Side-chain replacements in a minibinder for RimM

The target was the ribosome maturation factor RimM from Bacteroidota: METIPKTDCQKVGFFRKTHGVHGEVVLEFDEQFEYSVEESDRFFVELDGLLVPFFVEKDGFRFRSSKTAIVKFDWVDDEKYAKRLIGASAYLFHTEIIDEQDENESTFEGLMLIDSKLGEIGVIDHVDDYSGNIVFTVSYRGEELLIPFHEEMLVSYSESEGTLTLNLPDGLIDA

The starting design was a 78-residue minibinder: SRFTAKEIRQRAQGVIWLSRLIEEKGPSEDAVRASEHVLGFLEDALYDDDDDDDDALSEEEIAEIRSRMARMKRLLSR

A model of the two together, with the target as the first chain:
Amino acid sequence: METIPKTDCQKVGFFRKTHGVHGEVVLEFDEQFEYSVEESDRFFVELDGLLVPFFVEKDGFRFRSSKTAIVKFDWVDDEKYAKRLIGASAYLFHTEIIDEQDENESTFEGLMLIDSKLGEIGVIDHVDDYSGNIVFTVSYRGEELLIPFHEEMLVSYSESEGTLTLNLPDGLIDA
Amino acid sequence: SRFTAKEIRQRAQGVIWLSRLIEEKGPSEDAVRASEHVLGFLEDALYDDDDDDDDALSEEEIAEIRSRMARMKRLLSR
């Protein structure tokens, strides 16, 4: 392998404009790559047909919206050079792309689901994401329940205890 | 240390990629700029190489990184 071939990489977005005068840039990215761009400490930037690695400064990434982020790269310290990046495409390795379904599975699967009113319901056996509609599969009293999750229902989350406490809608679970 | 082993390993990988880029395609202004800054990062980070935190680099890793840095310096000086 000579250089980083584009066939190993996924375009995740492009740099839309500079931000401020100290070298920050605005990355516009496809929403499906939201987790991937946040988790990455390095992007390949296409400059004159070549993929050049740019490393994100510690704490140098912050979302501006669901489709844009402000990024501070090492050695990009003034607006003059930051302008060089504008219009350039940003790439990650295919292996660096995080699937939203896999992320939801990692976060929620295996937690004990607790209803704020009914108490312990059961372990979350499976998580599905239907276009942003998250659904848990939980076994309760010998039945398989499909429980929709919305952030509004969230009471608490404890990774150390392995629990997720929700305020479930009345009538969802037959007590 | 001001630098984690993860940060150092990532920039060391950058030295490999940028060296290959310069060798195969020549020293474009962007590749040279990136290379000079990655070298500067690593020079600073490896100066404090006796940090004994839980992610410390081995002596073998440090020697390999320094070898890659020396190669890059030679590429940049041509």

The site on the target centred on strands carrying F44, L50, V52, P53, F55 and F93. Around them lay the N-terminal residues M1 to I4, loops bearing D41, D48, D74 and W75, and the helical residues Y81 and R84. The binder met this surface with its first two helices. All structures and changes in binding described here were computed, and none was checked by experiment. Each mutant was made from, and compared with, the best design up to that point, called the working design.

The first mutant combined R11N, L21Y and E24H in helix 1. R11 had rested on target F55 and formed a salt bridge with D74, L21 had lain against target T3 and L50, and E24 had grazed target E2 and T3. Predicted affinity fell sharply, and no reliable bound arrangement emerged. Losing the salt bridge or crowding the leucine's place with a ring could have been responsible.

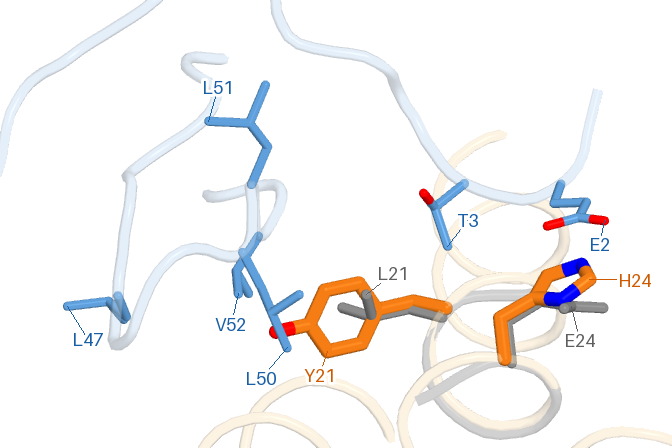
L21Y and E24H laid onto the earlier design's pose near target T3, L50 and V52, with old side chains gray, new ones orange and target residues blue. The close-ups each come from a single predicted structure, whose polar contacts are dashed; only those that persist from model to model count as bonds in the text.

Next came E7D, L18R and E24R. Binder L18 had sat against target P53, while E7 only brushed target K58 and E24 brushed E2 and T3. This was a far poorer predicted binder, with no dependable placement on the target. A charge forced against the nonpolar proline was a plausible cause, although the three replacements were not separated here.

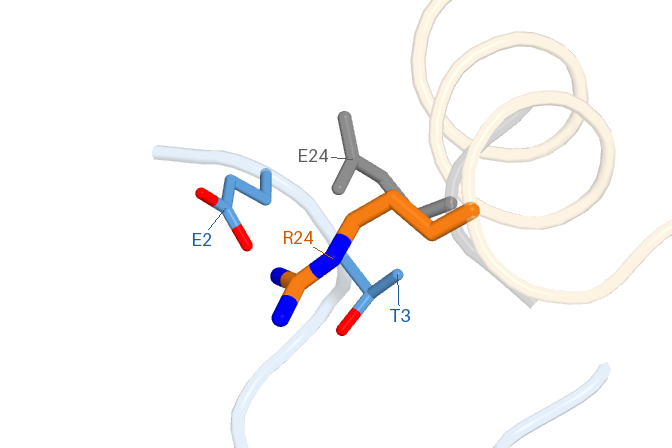
E24R laid onto the earlier design's pose beside target E2 and T3.

R20S shortened a binder side chain that had made only glancing contact with target M1, E2 and T3. It was predicted to be harmless but brought no clear gain, so it was not kept. The serine settled against M1 and E2, suggesting that the arginine's length and charge contributed little.

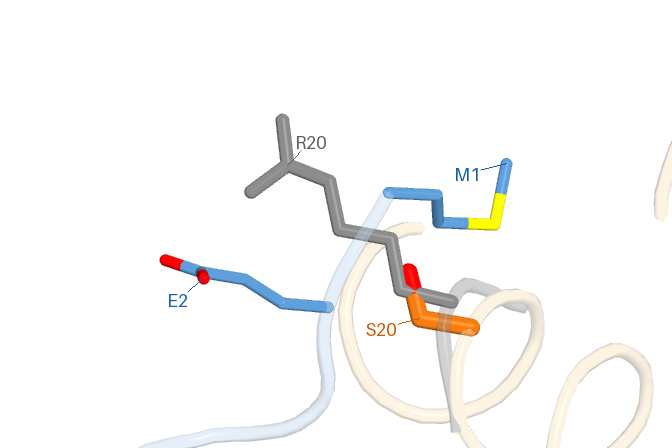
R20S with target M1 and E2.

Another mutant joined K6R, L21Y and R33E. K6 had paired with target D41, and L21 had touched target T3 and L50. R33, in helix 2, had leaned on target Y81 and hydrogen-bonded to the backbone of W75. The set was expected to reduce affinity greatly, and its binding mode was uncertain. Glutamate cannot donate hydrogen bonds as arginine does, and the tyrosine may have been too bulky, but neither was tested alone.

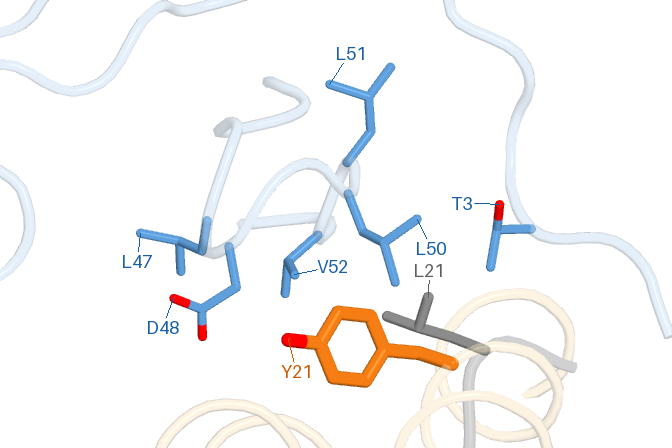
L21Y among target T3, L47, L50 and V52.

G14W placed the largest side chain on helix 1, where glycine had just reached target F55. Predicted affinity dropped steeply, and the complex could not be modelled with confidence. The helix probably passed too close to the target here to leave room for an indole ring.

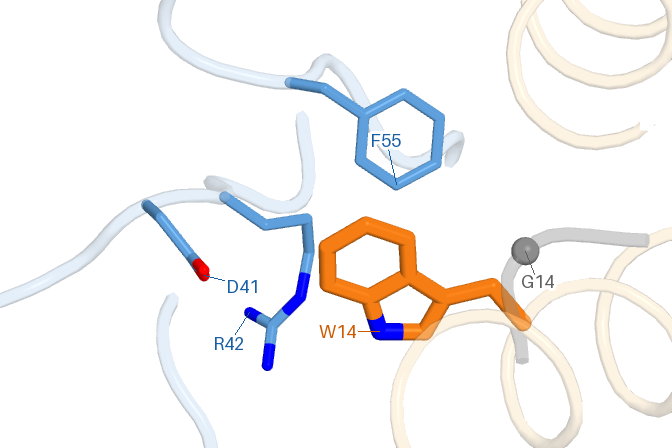
G14W with target D41, R42 and F55.

F41K changed a phenylalanine in binder helix 2 that had skimmed target D74. By the score the mutant was about level with the working design, which stayed in place. The lysine found no lasting partner, despite the nearby acid. Binder H37 gained contact with D74, while V38 lost target F55 and W75, and R33 lost its backbone hydrogen bond. These shifts apparently had little net effect.

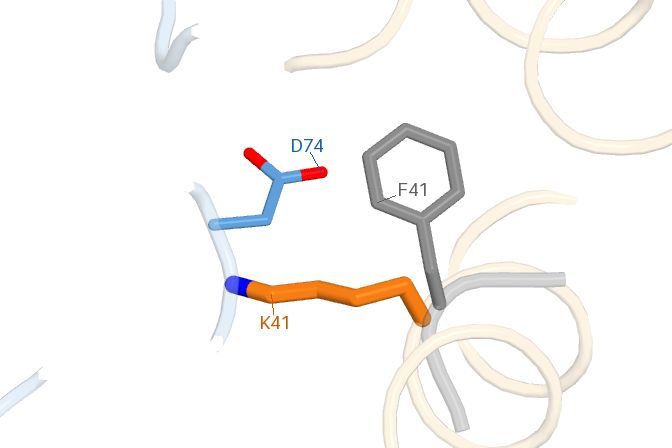
Binder F41K near target D74.

Q10E, R11H and R20E were tried together. Q10 had lain against target D41 and F55, R11 had engaged target F55 and D74, and R20 had grazed the target's N-terminus. The combination was predicted to be very harmful. E10 put a negative charge beside D41, and H11 kept F55 but offered D74 a hydrogen bond in place of the salt bridge. E20 made little contact, and R33 lost its hydrogen bond to target W75. Making helix 1 more negative probably suited this acidic surface poorly.

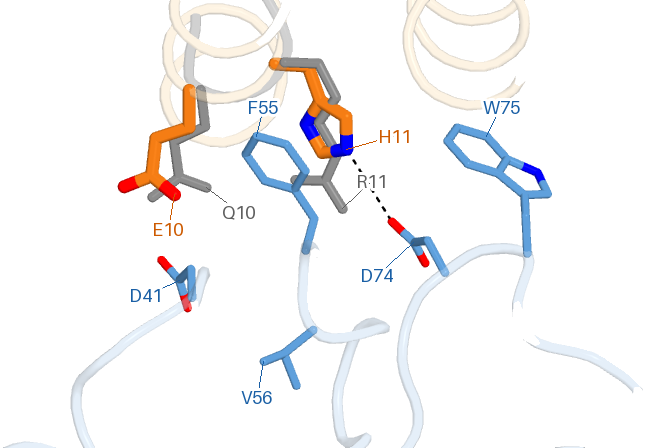
Q10E and R11H with target D41, F55 and D74.

The replacements R20M, L21K and D30S spanned both helices. R20 had been marginal, and L21 had met target T3 and L50. D30 had touched target L47, hydrogen-bonded to Y81 and formed a salt bridge with R84, though it lay near the like-charged D48. The mutant was far inferior by the score and lacked a trustworthy pose. Serine could not preserve the salt bridge, and lysine brought charge to a largely nonpolar contact, so either might have mattered.

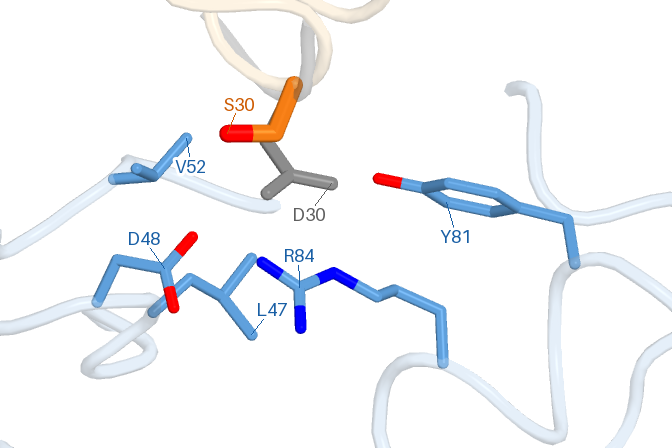
D30S laid onto the earlier design's pose near target L47, D48, Y81 and R84.

R20S, E24Q and K25H altered the late turns of helix 1. R20 and E24 had lightly touched the target's N-terminus, and K25 had rested on target T3 and L50. Predicted affinity rose, and this mutant became the working design. S20 contacted E2 and hydrogen-bonded to the backbone of T3, Q24 remained peripheral, and H25 lay against L50. Binder L21 also reached target V52 and H37 reached D74, although R33 lost its backbone hydrogen bond. Removing a negative charge near E2 and fitting the N-terminus more closely may have helped. Since R20S alone had made no difference, the gain apparently needed at least one of the other replacements.

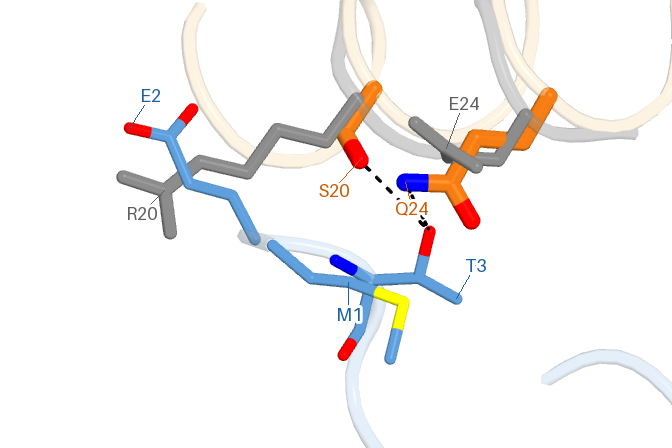
R20S and E24Q beside target M1, E2 and T3.

On this background, R11V, R33M and A34F were introduced. R11 had contacted target F55 and D74, R33 had lain along target W75 and Y81, and A34 had sat against W75. The result was a much poorer predicted binder that could not be placed reliably. Valine removed the partner for D74, and phenylalanine may not have fitted where a methyl group had met the tryptophan.

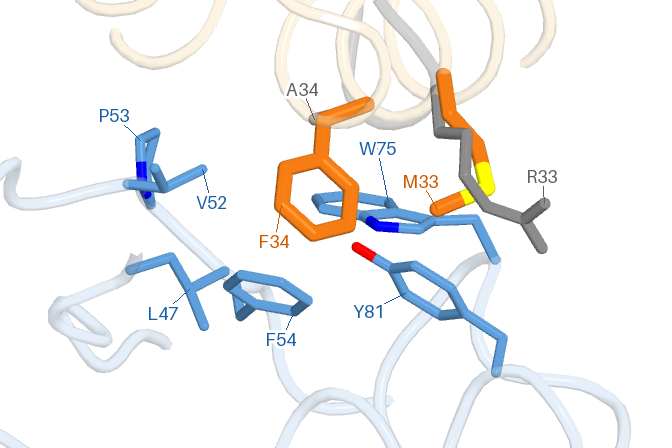
A34F and R33M laid onto the earlier design's pose near target P53, W75 and Y81.

W17V replaced the helix 1 tryptophan that had spanned target I4, F44, P53 and F93. It was expected to reduce affinity. Valine retained I4 and P53 but reached neither phenylalanine, suggesting that this patch needed a broad side chain as well as a nonpolar one.

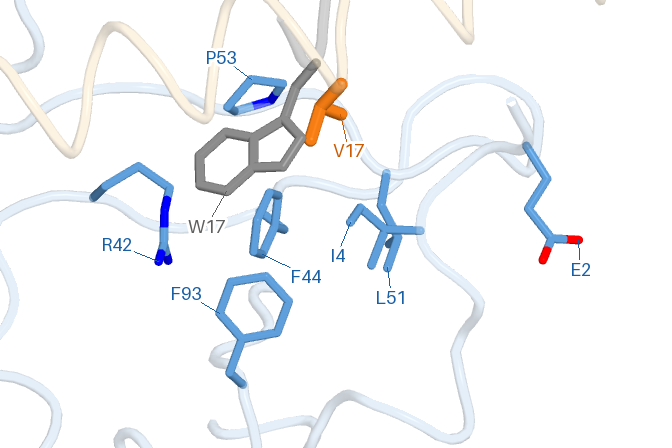
W17V with target I4, F44, P53 and F93.

A further mutant carried Q10A, Q24R and D30R. Q10 had brushed target D41 and F55, Q24 had brushed the target's N-terminus, and D30 had held target L47, Y81 and R84. Predicted affinity fell a long way, and no convincing complex was found. Arginine at position 30 might have complemented target D48, but it also set a positive charge against its former partner R84. That repulsion was a likely contributor, though it was not isolated.

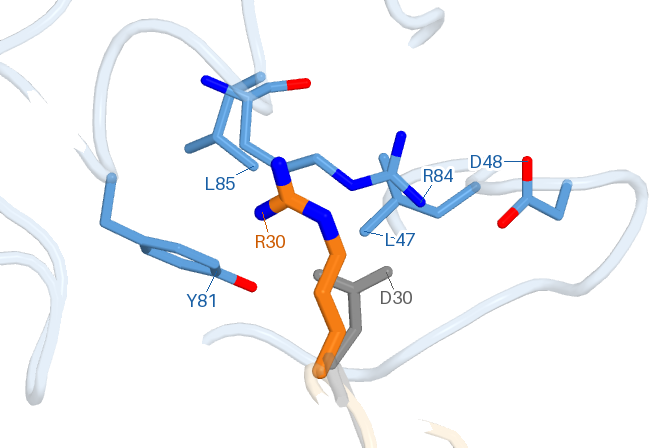
D30R laid onto the earlier design's pose near target D48, Y81 and R84.

K6R, I16T and S20A followed. K6 had formed a salt bridge with target D41, I16 had lacked a steady partner, and S20 had contacted target E2 and the backbone of T3. Predicted affinity was essentially unchanged, and the set was not adopted. R6 kept the salt bridge, T16 touched target M1, and A20 lay against M1 and T3. Either basic residue seemed adequate at position 6, and the serine's hydrogen bond appeared dispensable in this combination.

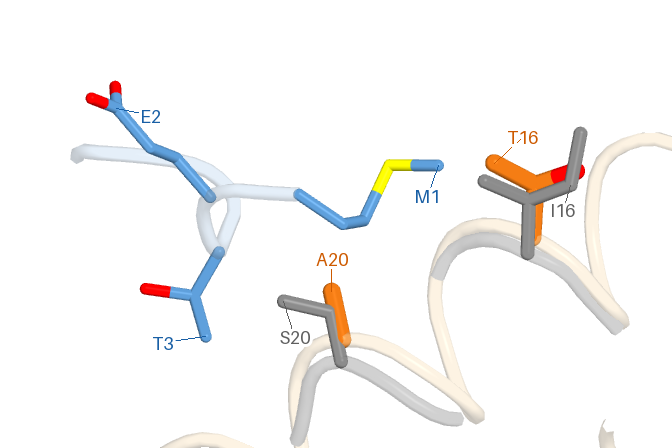
S20A and I16T with target M1, E2 and T3.

A31V enlarged a helix 2 residue that had made no consistent contact with the target. The replacement was predicted to be helpful and was carried into the working design. Valine reached target V52, and neighbouring binder D30 gained close contact with its salt-bridge partner R84. The two added methyl groups probably filled spare room against the nonpolar strand.

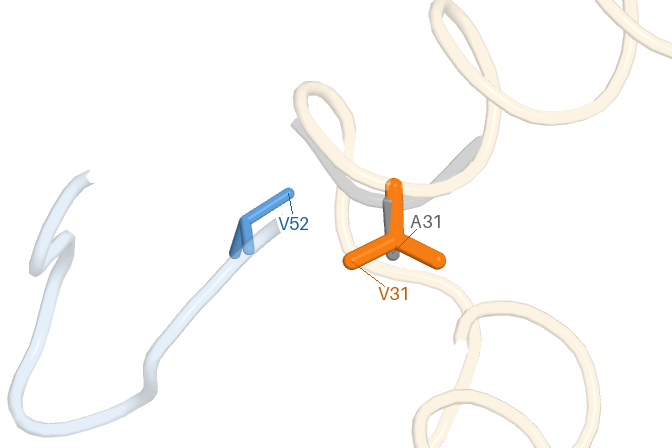
A31V facing target V52.

R11F, R33S and A34L were then combined. R11 had engaged target F55 and D74, R33 had touched target W75 and Y81 with its backbone hydrogen bond restored, and A34 had abutted W75. This mutant was markedly inferior by the score, with its position on the target unresolved. As in the earlier mutant at these positions, both arginines were lost and residue 34 grew, so lost polar contacts could not be distinguished from crowding.

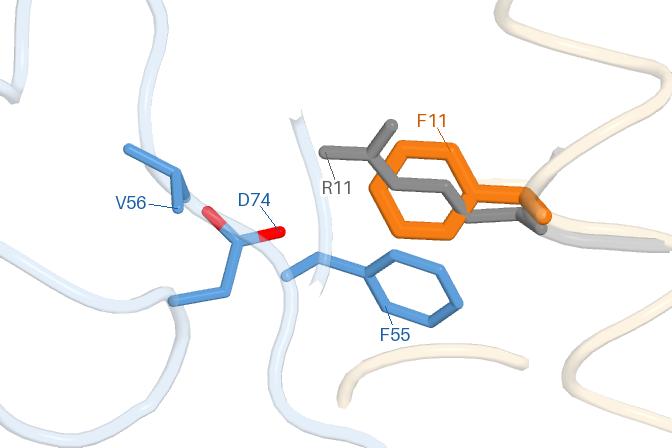
R11F laid onto the earlier design's pose near target F55, V56 and D74.

W17A removed the ring that now contacted target I4, R42, F44, P53 and F93. A large fall in affinity was predicted. Alanine kept only I4. The loss exceeded that seen with valine on the previous background, consistent with this position contributing according to how much of the patch it covered.

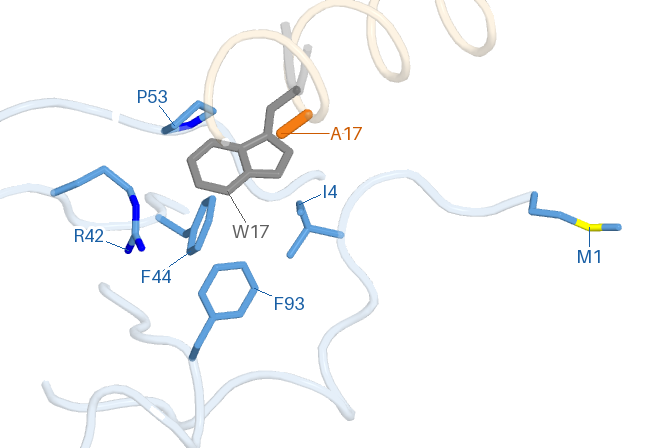
W17A with target I4, R42, F44, P53 and F93.

Q10V, R11H and Q24N made up the next mutant. Q10 and R11 had both rested on target F55, R11 had also paired with D74, and Q24 had hydrogen-bonded to the backbone of target M1. Together they were predicted to be strongly harmful. V10 and H11 still met F55, and N24 kept the hydrogen bond and added target T3. However, the D74 salt bridge vanished, binder V31 lost target V52, and R33 and A34 no longer lay against W75. The arginine may have helped hold both helices in position, though it was never replaced alone.

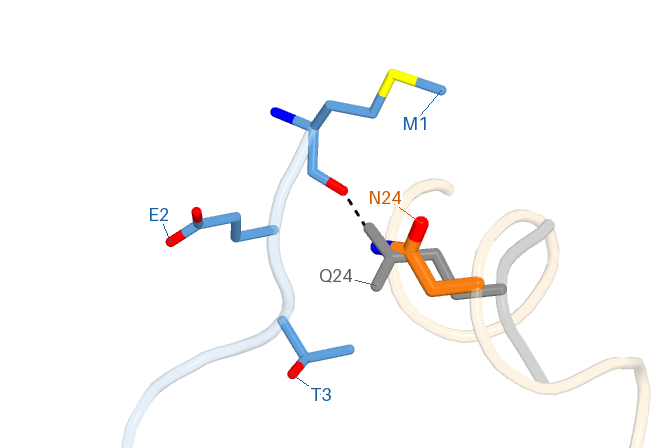
Q24N beside target M1, E2 and T3.

L18R changed only the binder leucine lying against target P53. It gave a far poorer predicted binder with no well-defined pose. A long, charged side chain was probably hard to accommodate on this nonpolar surface, and it could by itself have accounted for the earlier triple mutant that contained it.

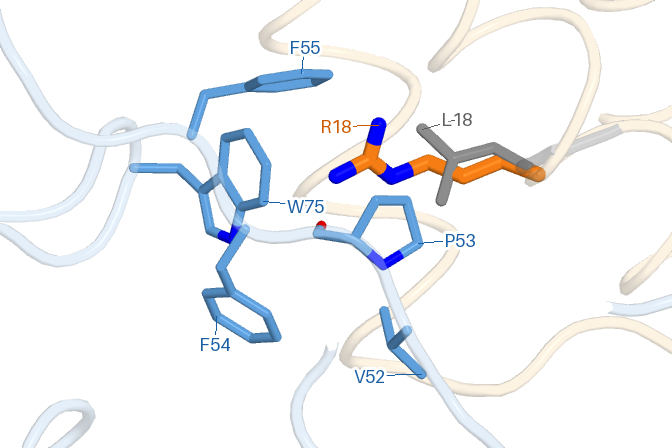
L18R laid onto the earlier design's pose near target V52, P53, F55 and W75.

The best design overall carried R20S, E24Q, K25H and A31V. It was a far better predicted binder than the start, with a confidently modelled interface, and its sequence was: SRFTAKEIRQRAQGVIWLSSLIEQHGPSEDVVRASEHVLGFLEDALYDDDDDDDDALSEEEIAEIRSRMARMKRLLSR

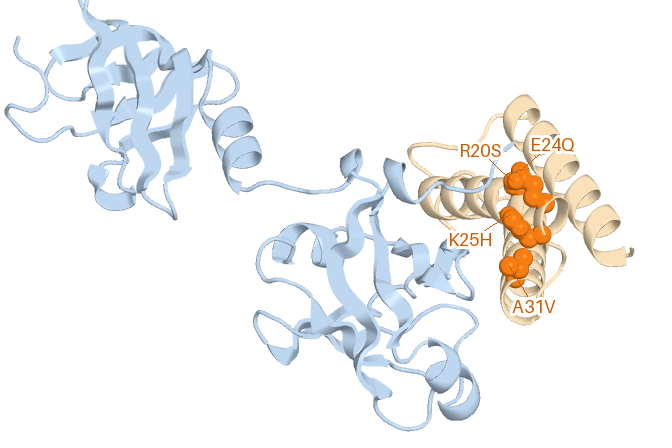
The final complex, with the target pale blue, the binder pale orange and side chains that differ from the start as orange spheres.

For this target, the predictions favored a closely fitted nonpolar core. Single replacements gave the clearest evidence, supporting a large aromatic at binder position 17 over target I4, F44, P53 and F93, leucine at 18 against P53, and valine at 31 against V52. They argued against shrinking residue 17, placing arginine at 18 or adding great bulk at 14.

Combined replacements gave less certain support for keeping binder L21 against target L50 and V52, a small residue at 34 against W75, and R33 along W75 and Y81. They also favored complementary charges around the core, with R11 for target D74, D30 for target R84, and lysine or arginine at 6 for target D41, while an acid at 10 was suspect. Near the target's N-terminus and L50, the predictions preferred serine or alanine at 20 together with Q24 and H25, and binder position 41 seemed to matter little.